# Fitting a nanobody to FliW

A strand phenylalanine sits at the heart of this site on the Paenibacillus flagellar assembly factor FliW, where the starting nanobody surrounds it with side chains from CDR1 and CDR3. All structures and binding effects here are computed, not measured in a laboratory.

Target sequence: MNRSEIISFSKGLPGFEELKQYVLEEHNEVFSYLKSTEREEVSFVVVDPFPFFPEYEFQASEEALEEIEFVDGENLEIKCIVTLHSNVQKTTANLLAPLIINANKKQGKQIVLHDNGYTAKHLLWPNVIHTEGGDR

Starting nanobody: EVQLVESGGGLVQPGGSLRLSCVGSGRTFDILMMGWYRQAPGQEPEFLARITGNGNTSYADSVKGRFTISRDLAKSTVYLQMDYLKPEDTAVYYCNAFLLLTMTDAWGQGTQVTVSS

In silico complex, binder last:
Amino acid sequence: MNRSEIISFSKGLPGFEELKQYVLEEHNEVFSYLKSTEREEVSFVVVDPFPFFPEYEFQASEEALEEIEFVDGENLEIKCIVTLHSNVQKTTANLLAPLIINANKKQGKQIVLHDNGYTAKHLLWPNVIHTEGGDR
Amino acid sequence: EVQLVESGGGLVQPGGSLRLSCVGSGRTFDILMMGWYRQAPGQEPEFLARITGNGNTSYADSVKGRFTISRDLAKSTVYLQMDYLKPEDTAVYYCNAFLLLTMTDAWGQGTQVTVSS
Repeated sequence: MNRSEIISFSKGLPGFEELKQYVLEEHNEVFSYLKSTEREEVSFVVVDPFPFFPEYEFQASEEALEEIEFVDGENLEIKCIVTLHSNVQKTTANLLAPLIINANKKQGKQIVLHDNGYTAKHLLWPNVIHTEGGDR
Repeated sequence: EVQLVESGGGLVQPGGSLRLSCVGSGRTFDILMMGWYRQAPGQEPEFLARITGNGNTSYADSVKGRFTISRDLAKSTVYLQMDYLKPEDTAVYYCNAFLLLTMTDAWGQGTQVTVSS
């Protein structure tokens, strides 16, 4: 259940383009850590988006799929970076820029979606009380 | 710290129904999702159902259409309604809660469900 694997991001991640290798360390079926092997202070919490957003869908471009060496019949995993907040009800997932991961080839890429209506800050909890820059 | 207590298990005939409850206490506002698992003797634990913080539910194929997860946020309680029970459903049933800020899980001690004629 708690598997761990090294994933190569040949183009890195935006803001961390020089970091090419990450450990995807599964915590449970839904949440994982994505930890740089090259700079120990760089890590992300990532989520499988489908348990929270079952209608989440998109088309990855042919170029993006080629970059991760994806071929039909292989496993393609989708992860979204989570932005943590001290109030868990304000925690969000970035559905605008998912990570696509070829599980067979251990290659990943963060892509940016267009014209899908997704944002970088989808709430994981239905909290309706918000103020500008505030908390509850 | 979150504590979970399951209840509602018991002996039931094939085709019958049971409703399990899982009451959370402690820092329950930190819970992001809750779920149900089961384990029969000599087998690996099996995921059954999950309800996320935004209210979406997921089910294992083995129980889809027969089991229903629900919750009462005010009571920090999650339920598992189990219908059309089969002898193969015999197991200890566990409640799970996931706390995102610490990336930890809380588990109850389990409740026995036995389906026998």

Numbering runs sequentially along each chain and follows no antibody scheme. Replacements are always in the binder, and each round is compared with the parent, the best design so far.

## Round 1: F29S, M33R and M103F

How does the F29S, M33R and M103F variant bind compared with the parent?

Result: It is predicted to bind far more weakly. In the parent, F29 grazes target V88, M33 lies against target V30 and F31, and M103 nestles among target H27, F31, Y33 and V45. The variant has no reliable pose. Arginine may suit the greasy surroundings of M33 poorly, but its effect is not isolated.

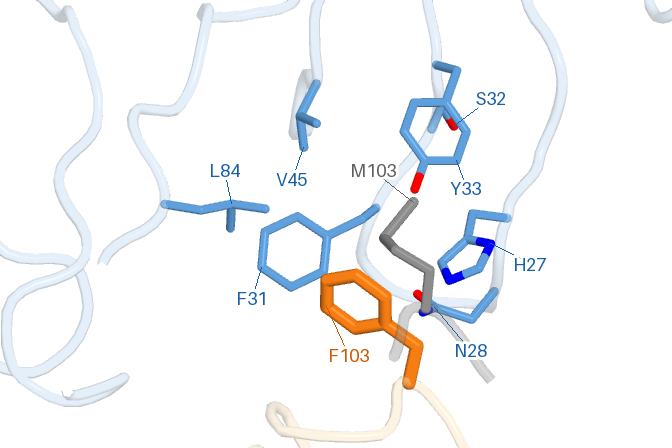
M103F is shown near target H27, F31, Y33 and V45, with the old side chain gray, the new one orange and target residues blue. The close-ups each come from a single predicted structure, whose polar contacts are dashed; some don't hold up in repeat predictions, and the text doesn't count them.

## Round 2: N54R and F98W

Which way do N54R and F98W shift affinity?

Result: Sharply downward, by prediction. The parent's N54 hydrogen-bonds to the backbone of target F52, while F98 rests on target H27 and F31. Both larger side chains may crowd their surroundings, though no trustworthy structure emerges to confirm this.

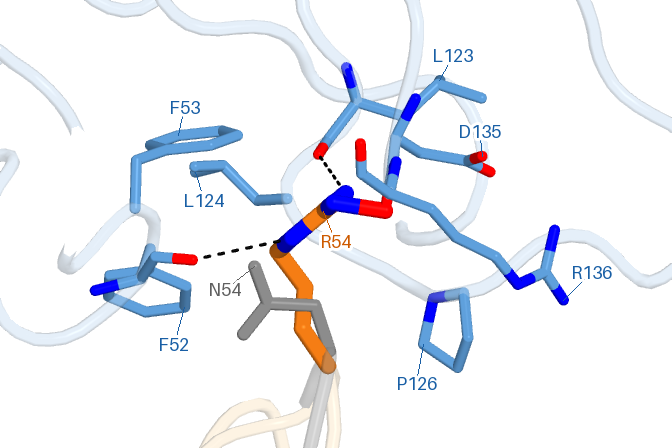
N54R is shown near target F52, L124 and P126.

## Round 3: R50L, T52I and D105Y

Do R50L, T52I and D105Y strengthen binding?

Result: No, modelled binding gets much weaker. In the parent, R50 forms a salt bridge with target E29, T52 touches target P51 and F52, and D105 hydrogen-bonds to target H27. The variant cannot be placed with confidence, perhaps because these polar side chains all become more hydrophobic at once.

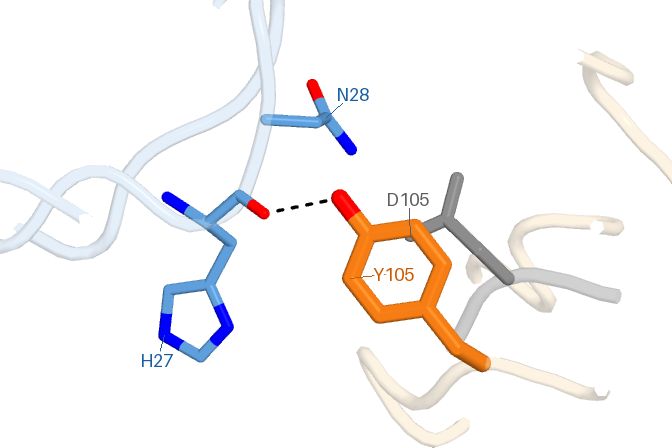
D105Y is shown beside target H27 and N28.

## Round 4: D30N and M33I

Does the D30N and M33I variant bind more tightly or more loosely?

Result: Far more loosely in the prediction, with no dependable pose. The parent's D30 only brushes target V88, whereas M33 lies on target V30 and F31. Branched isoleucine may fit worse than flexible methionine, although the lost charge at binder position 30 could also matter.

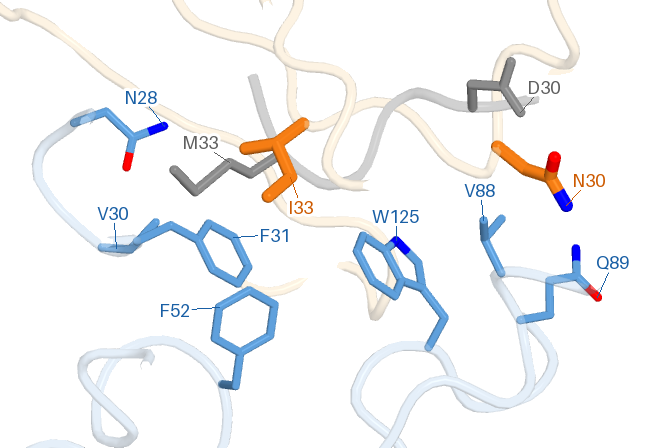
M33I and D30N are shown with target V30, F31, V88 and Q89.

## Round 5: F29S, G53L and M103F

How does the F29S, G53L and M103F variant compare with the parent?

Result: It is predicted to bind more tightly and becomes the parent. S29 makes backbone hydrogen bonds to target Q89 and W125, and L53 leans on target W125 and P126, which glycine hardly reaches. F103 loses methionine's backbone hydrogen bond to target H27 but fills the same largely aromatic patch and also meets target S32.

F29S and M103F also appear in round 1, so either M33R harms that variant, G53L rescues this one, or both.

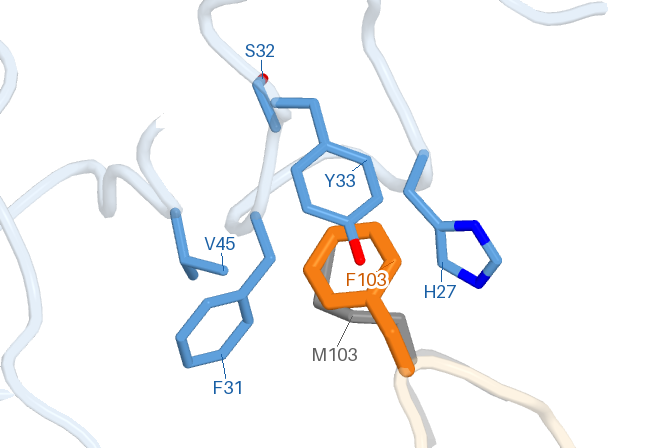
M103F is shown among target H27, F31, S32, Y33 and V45.

## Round 6: T52L and S58K

In which direction do T52L and S58K move affinity?

Result: Upward, by prediction, and both CDR2 replacements are carried forward. L52 keeps threonine's contact with target F52 and adds target P51. K58 lies against target E29, which serine scarcely reaches. Broader hydrophobic contact and a positive charge near glutamate may each contribute.

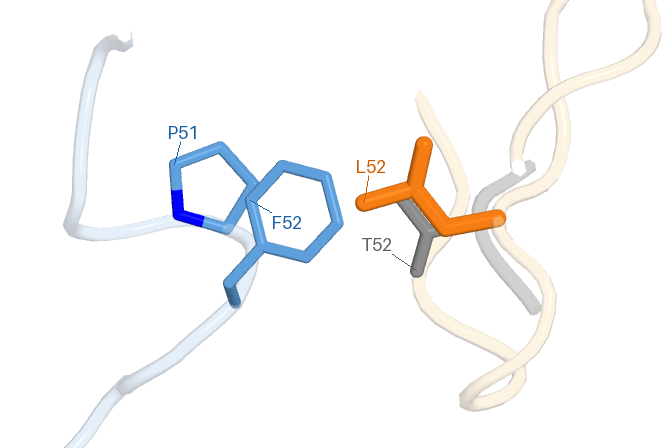
T52L is shown beside target P51 and F52.

## Round 7: F98Y and L101M

Is binding strengthened by F98Y and L101M?

Result: No, computed binding is much weaker. Y98 keeps the ring contacts and adds a hydrogen bond to target H27, while M101 trades target V88 for H85. The pose shifts, and binder S29 and D30 lose their hydrogen bonds to target Q89. The rearrangement may outweigh the new bond.

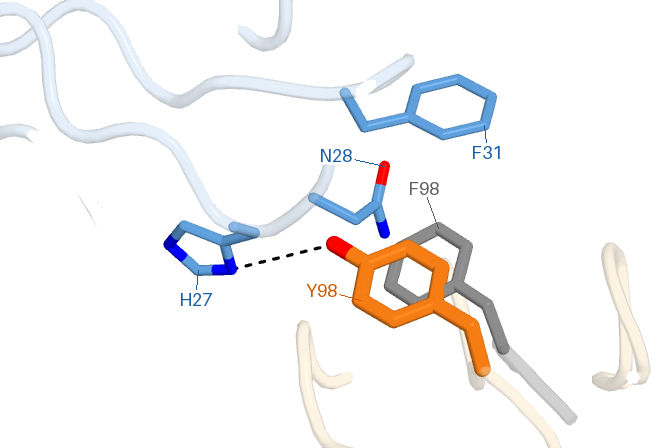
F98Y is shown with target H27, N28 and F31.

## Round 8: F98A and F103M

Do F98A and F103M make binding tighter or looser?

Result: Much looser, in the prediction. A98 gives up the ring's hold on target H27 and F31, and the binder shifts. M103 retains the neighbours of F103 and regains a backbone hydrogen bond to target H27. The missing F98 ring is therefore the likelier cause, though neither replacement is tested alone.

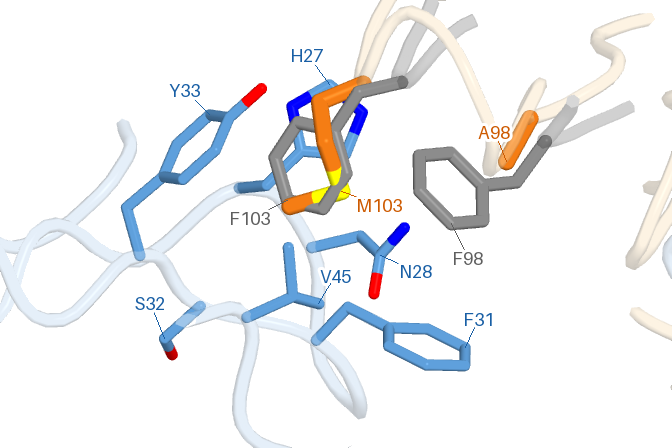
F103M and F98A are shown with target H27, F31, Y33 and V45.

## Round 9: L100R and F103T

How well does the L100R and F103T variant bind relative to the parent?

Result: It is expected to bind far more weakly, and no convincing pose emerges. The parent's L100 sits among target F31, L84 and W125, a hydrophobic setting that probably disfavors a charge. Threonine is also likely too small to fill the space F103 leaves.

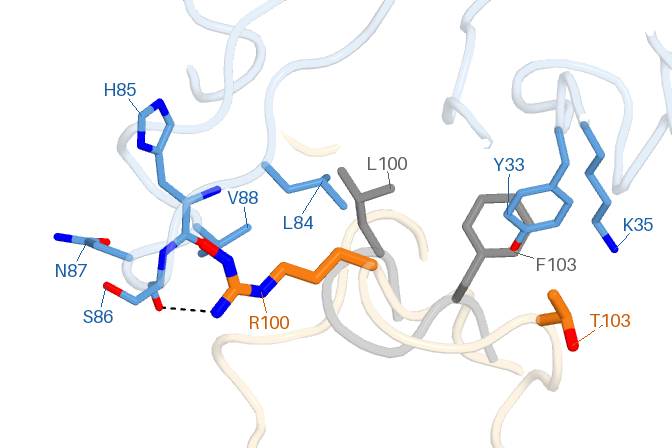
L100R and F103T are shown near target Y33, L84 and V88.

## Round 10: S29L and R50D

Which way does affinity move with S29L and R50D?

Result: Neither way; predicted affinity is about unchanged, and the parent stays. With L29, the backbone hydrogen bond switches from target Q89 to W125. D50 loses the salt bridge to target E29, while binder M33 and F47 gain contacts with target F31 and E29, respectively. The bridge seems either dispensable or compensated.

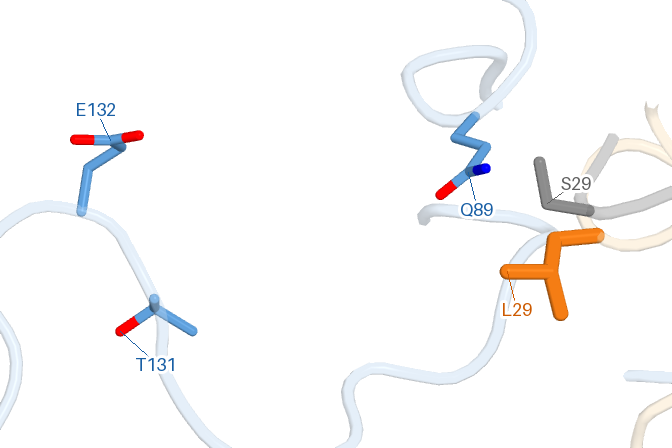
S29L is shown near target Q89, T131 and E132.

## Round 11: L32V and N56S

Do L32V and N56S strengthen the hold on FliW?

Result: No, modelled binding stays about the same, and neither is kept. The shorter V32 leaves target F52 and L124 but reaches target V88, while S56 nearly loses touch with target P51. New contacts from binder L100 and L101 may offset lost hydrogen bonds to target Q89.

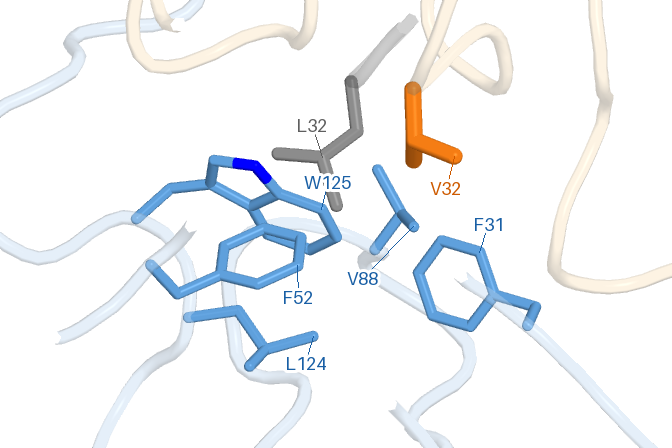
L32V is shown among target F31, F52, V88, L124 and W125.

## Round 12: D30F and F103S

Is the D30F and F103S variant a tighter or a looser binder?

Result: A far looser one, by prediction. F30 still touches target V88 but loses aspartate's hydrogen bond to target Q89. S103 hydrogen-bonds to target Y33 yet forfeits all the ring's packing. That probably costs more, since round 11 tolerates losing the bond to target Q89.

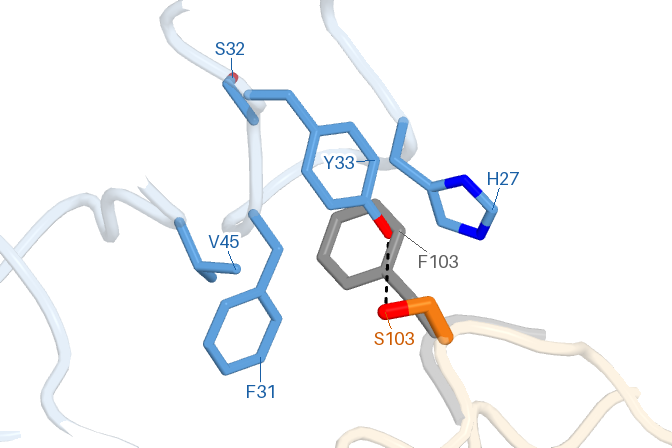
F103S is shown with target H27, F31, Y33 and V45.

## Round 13: L32V and N54H

How does binding with L32V and N54H compare with the parent's?

Result: It is predicted to be tighter, and this variant becomes the parent. V32 settles on target V88 and W125, leaving target F31, F52 and L124. H54 preserves asparagine's hydrogen bond to the backbone of target P51, lies against target F52 and W125, and hydrogen-bonds to the latter.

Histidine offers both a flat ring and polar atoms. It is the likelier source of the gain, given that L32V with N56S changes little.

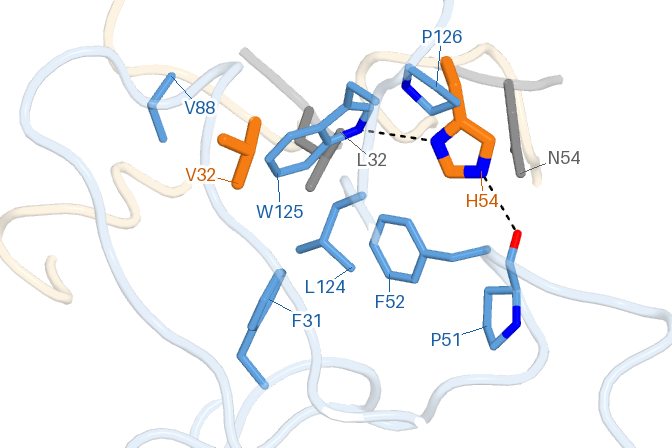
L32V and N54H are shown with target P51, F52, V88 and W125.

## Round 14: V32F, F103V and D105T

Where do V32F, F103V and D105T send affinity?

Result: Steeply downward in the prediction, leaving the pose uncertain. F32 may crowd valine's place by target V88 and W125, V103 may underfill the patch around target Y33, and T105 may lose aspartate's hydrogen bond to target H27. These effects cannot be separated.

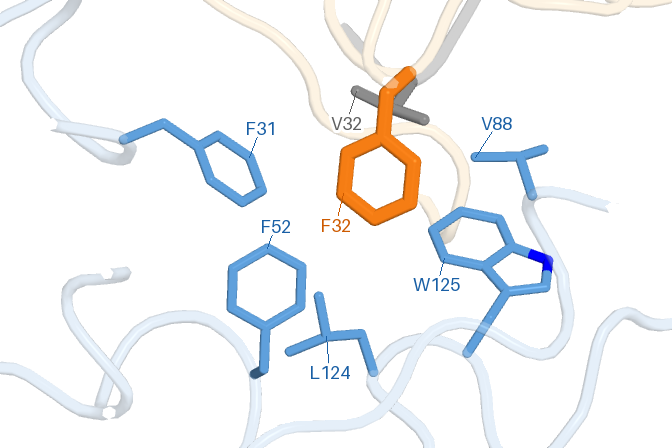
V32F is shown near target F31, F52, V88 and W125.

## Round 15: L52Y, F98E and F103P

Does combining L52Y, F98E and F103P strengthen binding?

Result: No, computed binding is far weaker, with no credible pose. Both CDR3 rings that cover target H27 and F31 disappear, exchanged for a charge and a proline that may distort the loop. Tyrosine also adds bulk where the parent's L52 meets target F52.

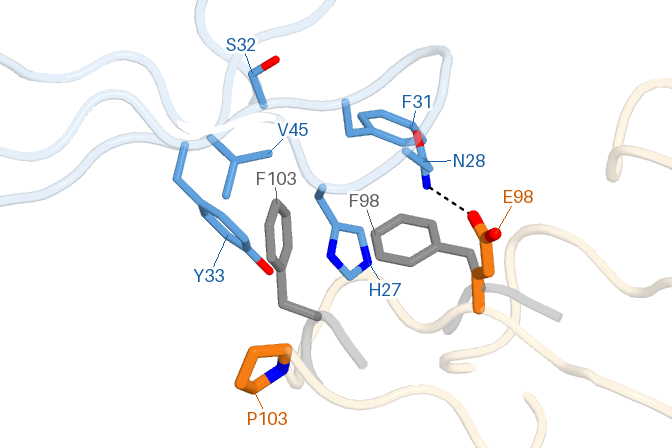
F103P and F98E are shown with target H27, F31, Y33 and V45.

## Round 16: R50M and H54K

Does the R50M and H54K variant hold FliW more tightly or more loosely?

Result: More loosely, by prediction. M50 exchanges the salt bridge to target E29 for contact with target V30. In a shifted pose, K54 bonds to the backbone of target F52 and touches target P126, but loses histidine's hold on target W125. Since round 10 tolerates losing the bridge, the missing ring may matter more.

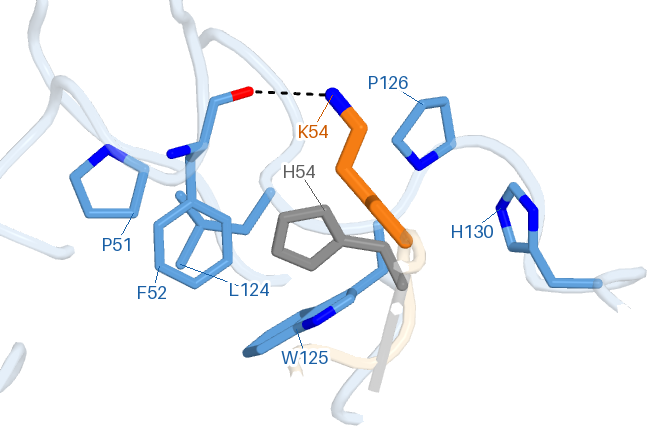
H54K is shown near target P51, F52, W125 and P126.

## The resulting nanobody

The best design comes from round 13 and carries F29S, L32V, T52L, G53L, N54H, S58K and M103F. Its interface is confidently modelled, and it is predicted to bind far better than the starting nanobody.

Final sequence: EVQLVESGGGLVQPGGSLRLSCVGSGRTSDIVMMGWYRQAPGQEPEFLARILLHGNTKYADSVKGRFTISRDLAKSTVYLQMDYLKPEDTAVYYCNAFLLLTFTDAWGQGTQVTVSS

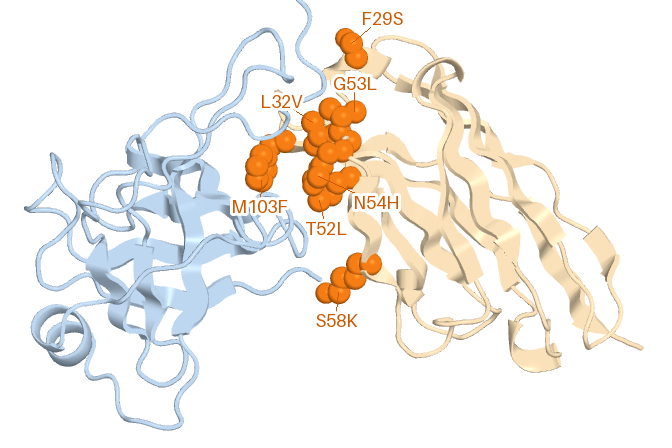
The whole final complex is shown with the target pale blue, the binder pale orange and side chains that differ from the start as orange spheres.

## What does FliW want from a binder?

The predictions favor a hydrophobic CDR3. Phenylalanines at binder positions 98 and 103 cover target H27 and F31, leucines at 100 and 101 meet target L84 and V88, and binder D105 adds a hydrogen bond to target H27.

In CDR2, they favor leucines at 52 and 53 and a hydrogen-bonding histidine at 54, together facing target P51, F52 and W125, with lysine at 58 as part of an improving pair. In CDR1, they favor leucine or valine at 32 and methionine at 33. The salt bridge from binder R50 appears negotiable.

Because the replacements come in groups, the warnings are inferences. The predictions disfavor small side chains at binder position 103, any of the tried substitutes for F98, arginine at 33 or 100, and long, positively charged side chains at 54.